Designing a nanobody against a zinc-transporting ATPase

The target is a zinc-transporting ATPase from Flavobacteriia.

Target sequence: MKTRILLWVALSFFGLTTASAQQAPNKNKKVEFAVGGNCEQCKARIEKAAYSVKGVKSANWNIKSGNMTLIFDERKCSESDVQKAIAKVGHDAGKERADDEVYNKLHLCCLYQRLP

Starting nanobody, numbered sequentially along the chain: QVQLVESGGGLVQAGGSLRLSCAASGRTDSILAMGWFRQAPGKEREIVGAIIWDSGNTYYADSVRGRVTISRDYAQNTVYLQMNSLKPEDTAVYYCAADVLRPGGSYYSYDEGTYWGQGTQVTVSS

In silico complex, binder last:
């Protein structure tokens, strides 16, 4: 005699309110992304390009790791805006690839190895 | 002022190897990088590769990557280009170049602060 008690769990979903708030702009958004480069002259050019974007608060490109650490005001710019500015001066940055013509005109000391 | 003298060019059979040298003289204490360019007849000059003088970091163009090695000798102020598995397409005049730090200079163009050698011919026969 098998007594199977079927426990019906009535899941009363009383409004799963995920606060799907649109994220408020972060005035101090911190991101990291790769930037192609190989020397102190690259660091100077990369960081100058990043600081040219309104809303950038801090830009530090580490020569040894090849990573940019960026702090910026999301109300004024985006990570993509900064990556595009860096790519415009010949340095591949995150998802933004520098124009081959600009890259090829870089000083010899600044011709870093590019990823495919 | 920096003077660059290439040597080691010549005729070589396809599949062969050749080593180019470039000796720097003059004000060599300001050299930031040295490298190699090449120009085939009727083509624009293209980079082959470079080495950052202090760090030893290297760059190689895709067309030669895996087949060339750039190295340096600090005592002789000399850069080398070792080329292996040579192809007829590698036939060109090879130029040595050096970037030199200039006070207040801009490094956005090849033409600023770059010194060039006279070139050495490399011919790869099939």
């Amino acid at each position: 005699m098998k007594t199977r008690i079927l426990l019906w769990v009535a899941l009363s979903f009383f409004g799963l309110t995920t606060a799907s708030a649109q994220q408020a702009p972060n005035k101090n958004k911190k991101v990291e992304f790769a930037v192609g480069g190989n020397c102190e002259q690259c660091k100077a050019r990369i960081e100058k390009a990043a600081y040219s974007v309104k809303g950038v608060k801090s830009a530090n490109w580490n020569i040894k790791s090849g990573n940019m650490t960026l702090i910026f005001d999301e109300r004024k710019c985006s990570e993509s805006d900064v990556q595009k500015a860096i790519a415009k001066v010949g340095h591949d940055a995150g998802k933004e690839r520098a124009d081959d013509e600009v890259y090829n005109k870089l000083h010899l000391c600044c011709l870093y190895q590019r990823l495919p | 002022q920096v003077q660059l003298v290439e040597s080691g060019g010549g005729l070589v059979q396809a599949g062969g190897s050749l080593r180019l040298s470039c000796a720097a003289s003059g004000r060599t204490d300001s050299i930031l990088a040295m490298g190699w360019f090449r120009q085939a007849p009727g083509k624009e000059r293209e980079i082959v590769g470079a080495i950052i003088w202090d760090s030893g970091n290297t760059y190689y163009a895709d067309s030669v990557r895996g087949r060339v090695t750039i190295s340096r000798d600090y005592a002789q102020n000399t850069v080398y280009l070792q080329m292996n598995s040579l192809k007829p397409e590698d036939t060109a005049v090879y130029y040595c170049a050096a970037d030199v730090l200039r006070p207040g200079g801009s490094y956005y163009s090849y033409d600023e602060g770059t010194y060039w050698g006279q070139g050495t011919q490399v011919t790869v026969s099939s």

All structures and outcomes here are computed predictions, and none has been checked by experiment.

Round 1 makes the replacements G35L/L101S/Y110I in the binder, and the variant ranks worse than the start, with no reliable pose. Originally, G35 in CDR1 just grazes target L108, and L101 in CDR3 has no stable contact. Y110, also in CDR3, lies against target N104, K105 and L106 and hydrogen-bonds to the N104 backbone. Isoleucine lacks the hydroxyl for that bond, and leucine at 35 may crowd the target, but the effects cannot be separated. The starting sequence remains the working design.

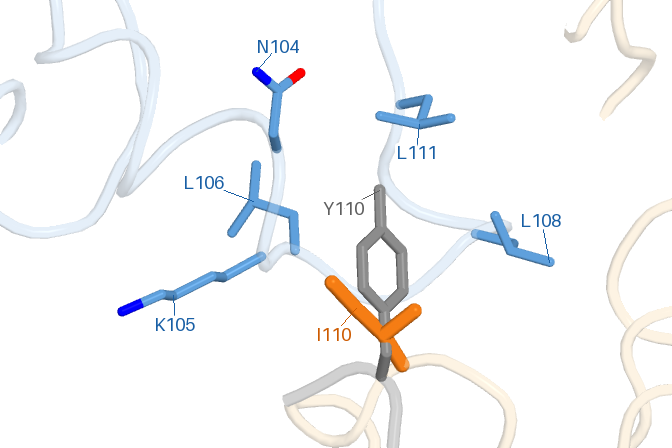
Y110I near target N104, K105 and L106, with the old side chain in gray, the new one in orange and target residues in blue. Only one of the repeated predictions is pictured each time, with dashes for its possible hydrogen bonds; the text counts only contacts that most of the models share.

Round 2 tries Y108R in CDR3, which ranks about level with the working design and is not kept. The tyrosine rests against target R45, whereas the arginine finds no lasting partner. Binder S109 also loses its backbone hydrogen bond to target H107, and binder Y110 leaves target K105. These contacts seem to contribute little in this setting.

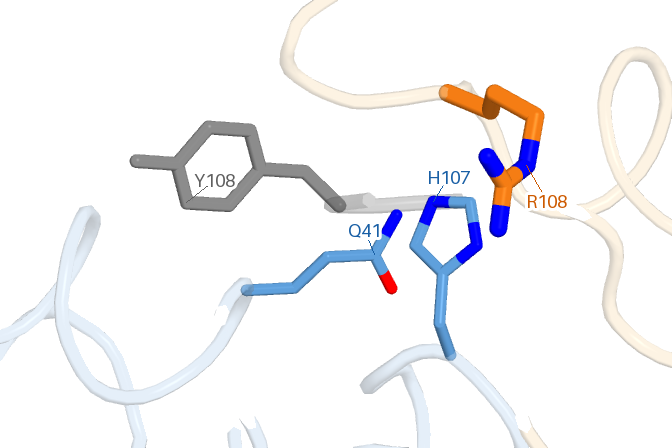
Y108R near target Q41 and H107, with the old binder laid onto the new pose.

In round 3, E112T in CDR3 leaves predicted binding essentially unchanged. The glutamate hydrogen-bonds to target H107 through its backbone, while threonine does so through its side chain. Binder Y110 gains contact with target Q41, but binder D99 loses its hold on target H107, and binder Y108 parts from target R45. Gains and losses may cancel, and the working design stays as it is.

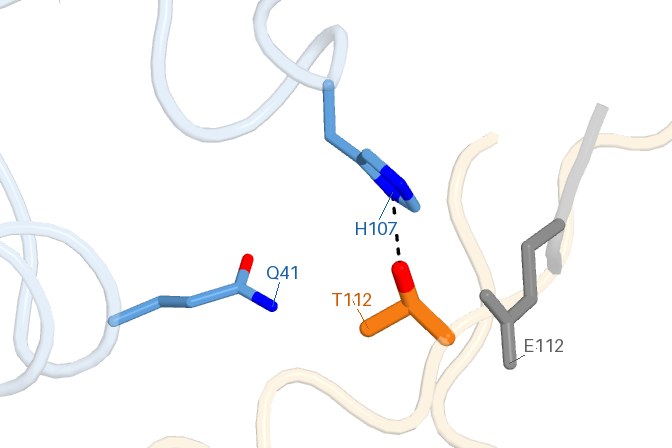
E112T near target Q41 and H107, with the old binder superimposed on the new pose.

Round 4 introduces A33Y in CDR1 and comes out behind in the prediction. The alanine's methyl group sits against target L108 and C109, and with tyrosine there the binder cannot be placed with confidence. A large ring probably does not fit so close to the target, and alanine is retained.

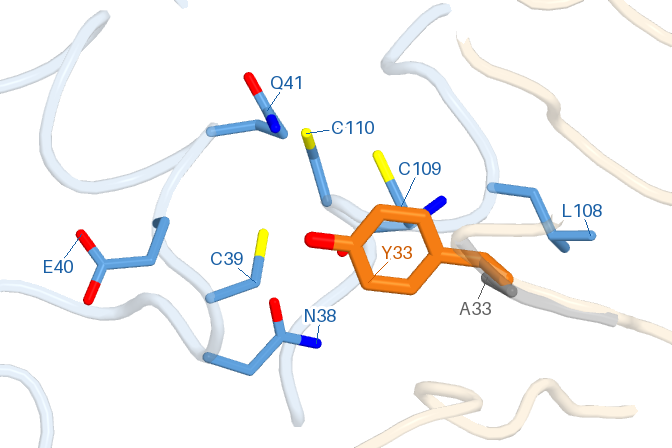
A33Y near target N38, L108 and C109, with the variant laid onto the earlier design's pose.

Round 5 pairs L32I with Y108R, and the variant is about as likely to bind as the working design, by the model. In CDR1, isoleucine touches target C109 just as leucine does, consistent with their similar size and hydrophobicity. R108 again gives up the contact with target R45 without finding another, and binder D99 loses its hydrogen bond to target H107. Neither replacement is adopted.

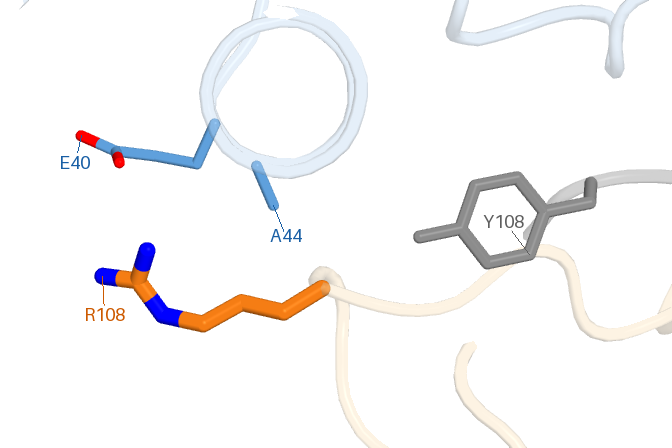
Y108R near target E40 and A44, with the old binder overlaid on the new pose.

Round 6, I52N/D99E/Y107K, is predicted to strengthen binding. In CDR2, I52 leans on target N38 and C109, whereas the polar N52 hydrogen-bonds to the C109 backbone. In CDR3, the longer E99 preserves the aspartate's hydrogen bonds to the backbone of target L108 and C109, though not the one to target H107. K107 keeps the tyrosine's contact with target Q41 but drops those with target H107 and R45.

Other binder residues adjust as well. N57 now touches target N38 and bonds to its backbone, and Y110 trades target K105 for a hydrogen bond to target R45, while Y108 and S109 lose their earlier contacts. No single replacement can be credited, and all three enter the working design.

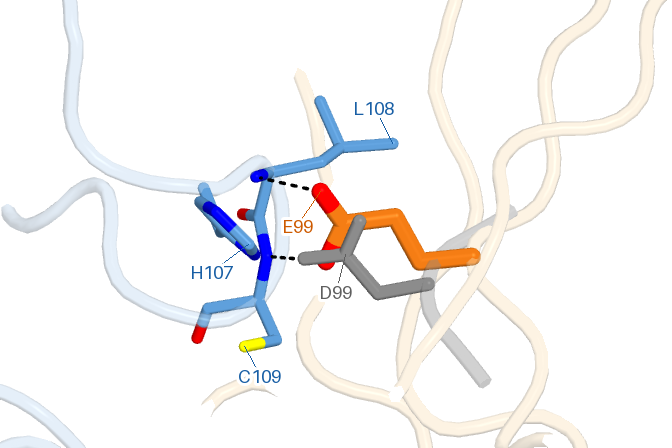
D99E beside target H107, L108 and C109.

Round 7 tests E99L, which is expected to reduce affinity sharply. The glutamate lies against target H107 and L108 and accepts hydrogen bonds from the backbone of L108 and C109, in a short helical stretch of the target. Leucine's side chain cannot accept such bonds, which probably explains why no convincing pose emerges. E99 stays.

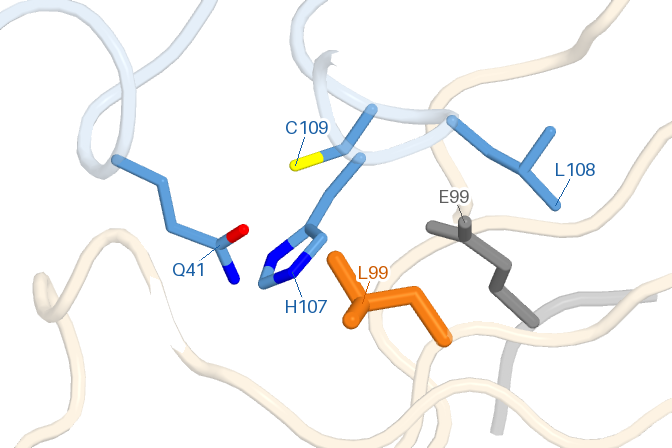
E99L beside target H107, L108 and C109.

With N57L in CDR2, round 8 comes out far ahead in the prediction. The asparagine's hydrogen bond to the backbone of target N38 disappears, but leucine still rests on that residue, and binder E99 gains contact with target C109. A hydrogen bond must repay the cost of stripping water from its partners, so a nonpolar side chain may serve better here, although the contacts alone do not explain so large a gain. L57 joins the working design.

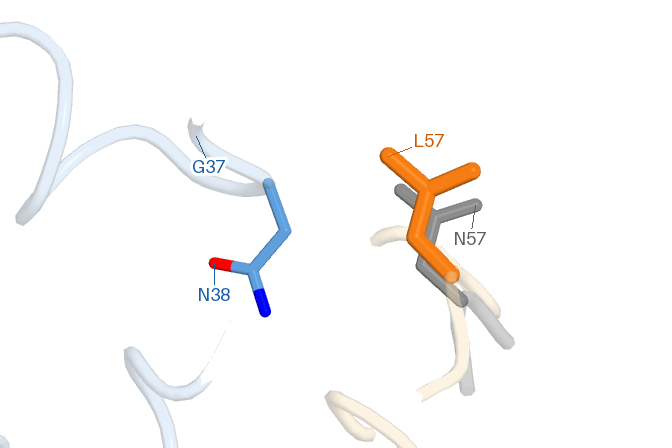
N57L beside target G37 and N38.

Round 9 makes Y59Q in CDR2, and the variant ranks far worse. The tyrosine spreads across target loop residues L111, Y112 and Q113, while the glutamine variant has no dependable pose. A narrow, flexible amide seems a poor substitute for a broad aromatic face, and Y59 is kept.

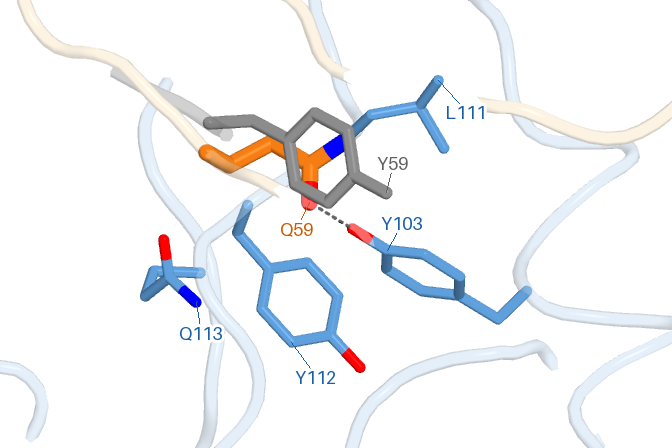
Y59Q beside target Y103, L111, Y112 and Q113.

In round 10, E112V is expected to enhance affinity. In the working design the glutamate touches and hydrogen-bonds to target H107, which valine only brushes. Binder E99 now bonds to that histidine instead, though it no longer presses against target C109, and binder Y110 gains contact with target Q41 and C109. The benefit may be indirect, with the removal of one acidic side chain freeing the histidine for another. V112 is carried forward.

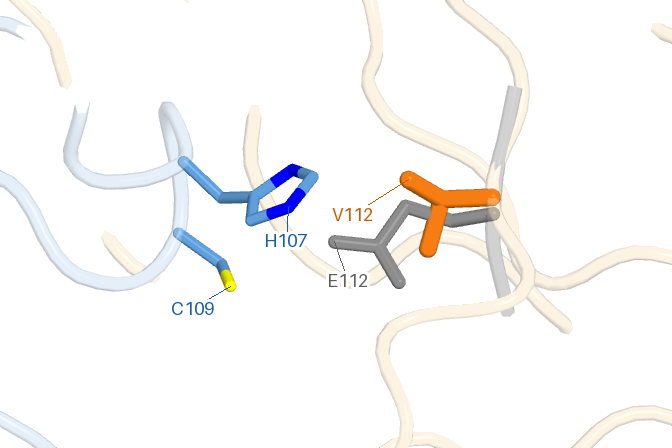
E112V near target H107 and C109.

Round 11 combines S55A/L57E/Y108M and is far less likely to bind, by the model. Beforehand, S55 in CDR2 hydrogen-bonds to the backbone of target N38, L57 covers the same residue, and Y108 has come to lie on target Q41 and A44. Afterwards there is no trustworthy pose. The missing hydroxyl, the new charge or the lost ring could each be responsible, and all three replacements are discarded.

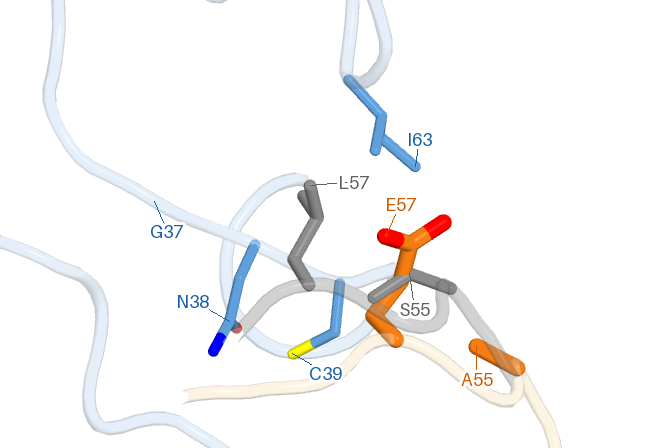
L57E and S55A near target G37, N38, C39 and I63.

Round 12, N52L/E99Y, is predicted to weaken binding greatly. N52 bonds to the backbone of target C109, and E99 to target H107 and the backbone of L108 and C109. Leucine has no polar group to offer, and tyrosine is bulky and uncharged, so this network probably fails. The model settles on no clear pose, the share of each replacement is unknown, and the working design is unchanged.

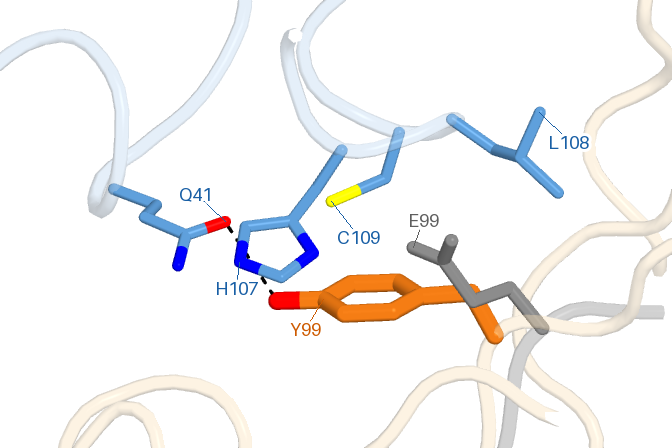
E99Y beside target Q41, H107, L108 and C109.

Round 13 brings S55T/T114D, and the pair ranks better. Threonine keeps the serine's hydrogen bond to the backbone of target N38 and, with its extra methyl group, also reaches target C39. Position 114 in CDR3 has no persistent target contact before or after. The added packing is a plausible cause, though an indirect effect of D114 cannot be excluded. Both enter the working design.

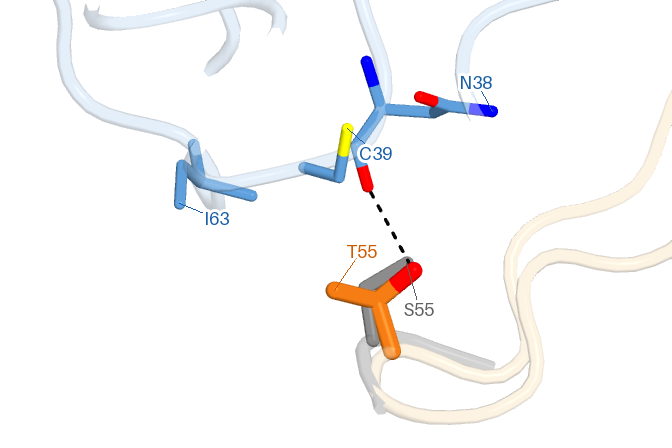
S55T beside target N38, C39 and I63.

Round 14 restores three starting residues through L57N/E99D/K107Y and comes out far behind in the prediction. The binder shifts on the target. N57 hardly reaches target N38, Y107 exchanges target Q41 for a glancing contact with target R45, and D99 keeps the bonds to the target backbone but loses the one to H107. Binder T55 and Y108 also lose their packing, which new contacts from binder L32 and V112 apparently do not offset. Round 8 suggests that losing L57 accounts for part of the decline. The reversions are dropped.

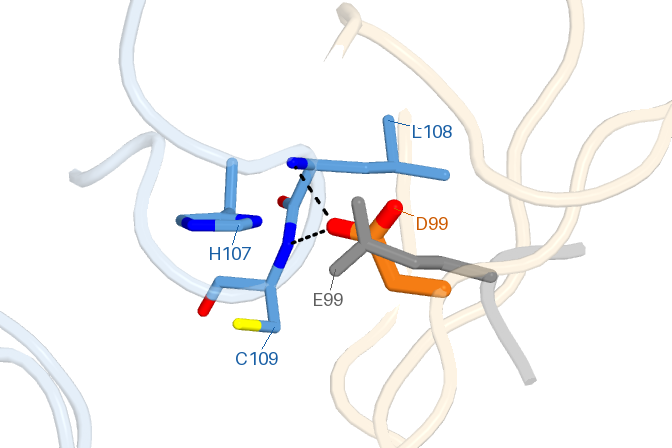
E99D beside target H107, L108 and C109.

Round 15 applies Y108R to the current working design, and the variant ranks worse. The tyrosine lies on helical target residues Q41 and A44, whereas arginine only skims target K105, L106 and H107. Binder K107 and Y110 both leave target Q41, and Y110 loses its bond to target R45. A replacement that is neutral in round 2 thus carries a cost here, probably because the ring now helps hold CDR3 against the helix. Y108 stays.

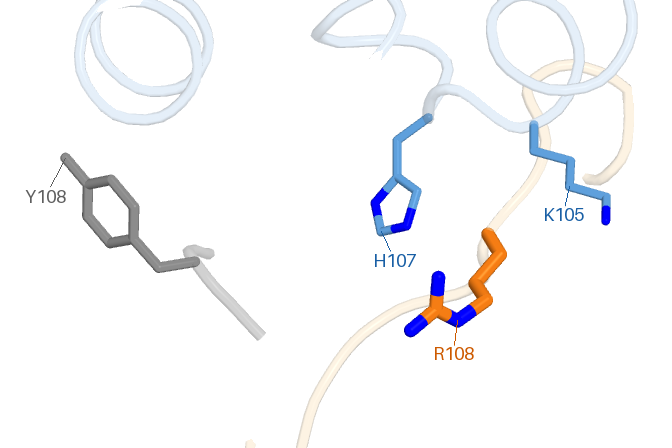
Y108R near target K105 and H107, with the old binder laid onto the new pose.

The best design overall carries I52N/S55T/N57L/D99E/Y107K/E112V/T114D. It ranks far better than the start, and its interface is predicted with confidence.

Final sequence: QVQLVESGGGLVQAGGSLRLSCAASGRTDSILAMGWFRQAPGKEREIVGAINWDTGLTYYADSVRGRVTISRDYAQNTVYLQMNSLKPEDTAVYYCAAEVLRPGGSKYSYDVGDYWGQGTQVTVSS

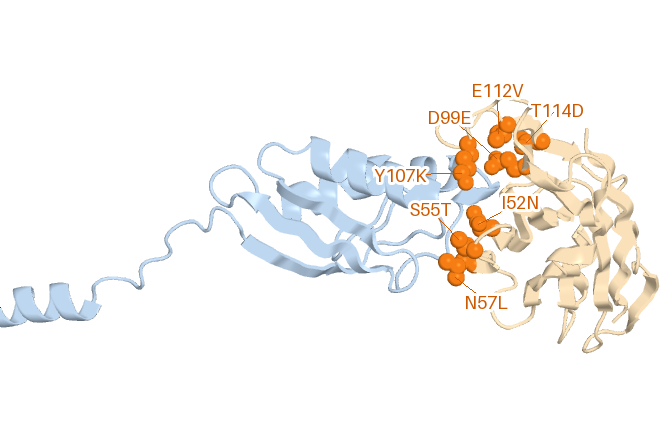
The whole final complex, with the target in pale blue, the binder in pale orange and side chains that differ from the start as orange spheres.

The predictions favor a binder that surrounds target H107, L108 and C109. An acidic side chain at binder position 99, glutamate in the best design, hydrogen-bonds to the target backbone there, joined by N52, while binder A33, F37 and A50 enclose the target leucine. They also favor an aromatic ring at binder position 59 against target L111 to Q113, and leucine at 57 against target N38, with a small hydroxyl-bearing residue alongside at 55. In CDR3, the preferred arrangement sets K107, Y108 and Y110 against the target helix around Q41, and valine does better than glutamate at 112.

The predictions argue against a bulky residue at binder position 33, a nonpolar one at 99, a return to asparagine at 57, and loss of the ring at 59 or, once it rests on the helix, at 108. Leucine at 35 or 52, glutamate at 57 and isoleucine at 110 also call for caution, although each appears only in combination with other replacements.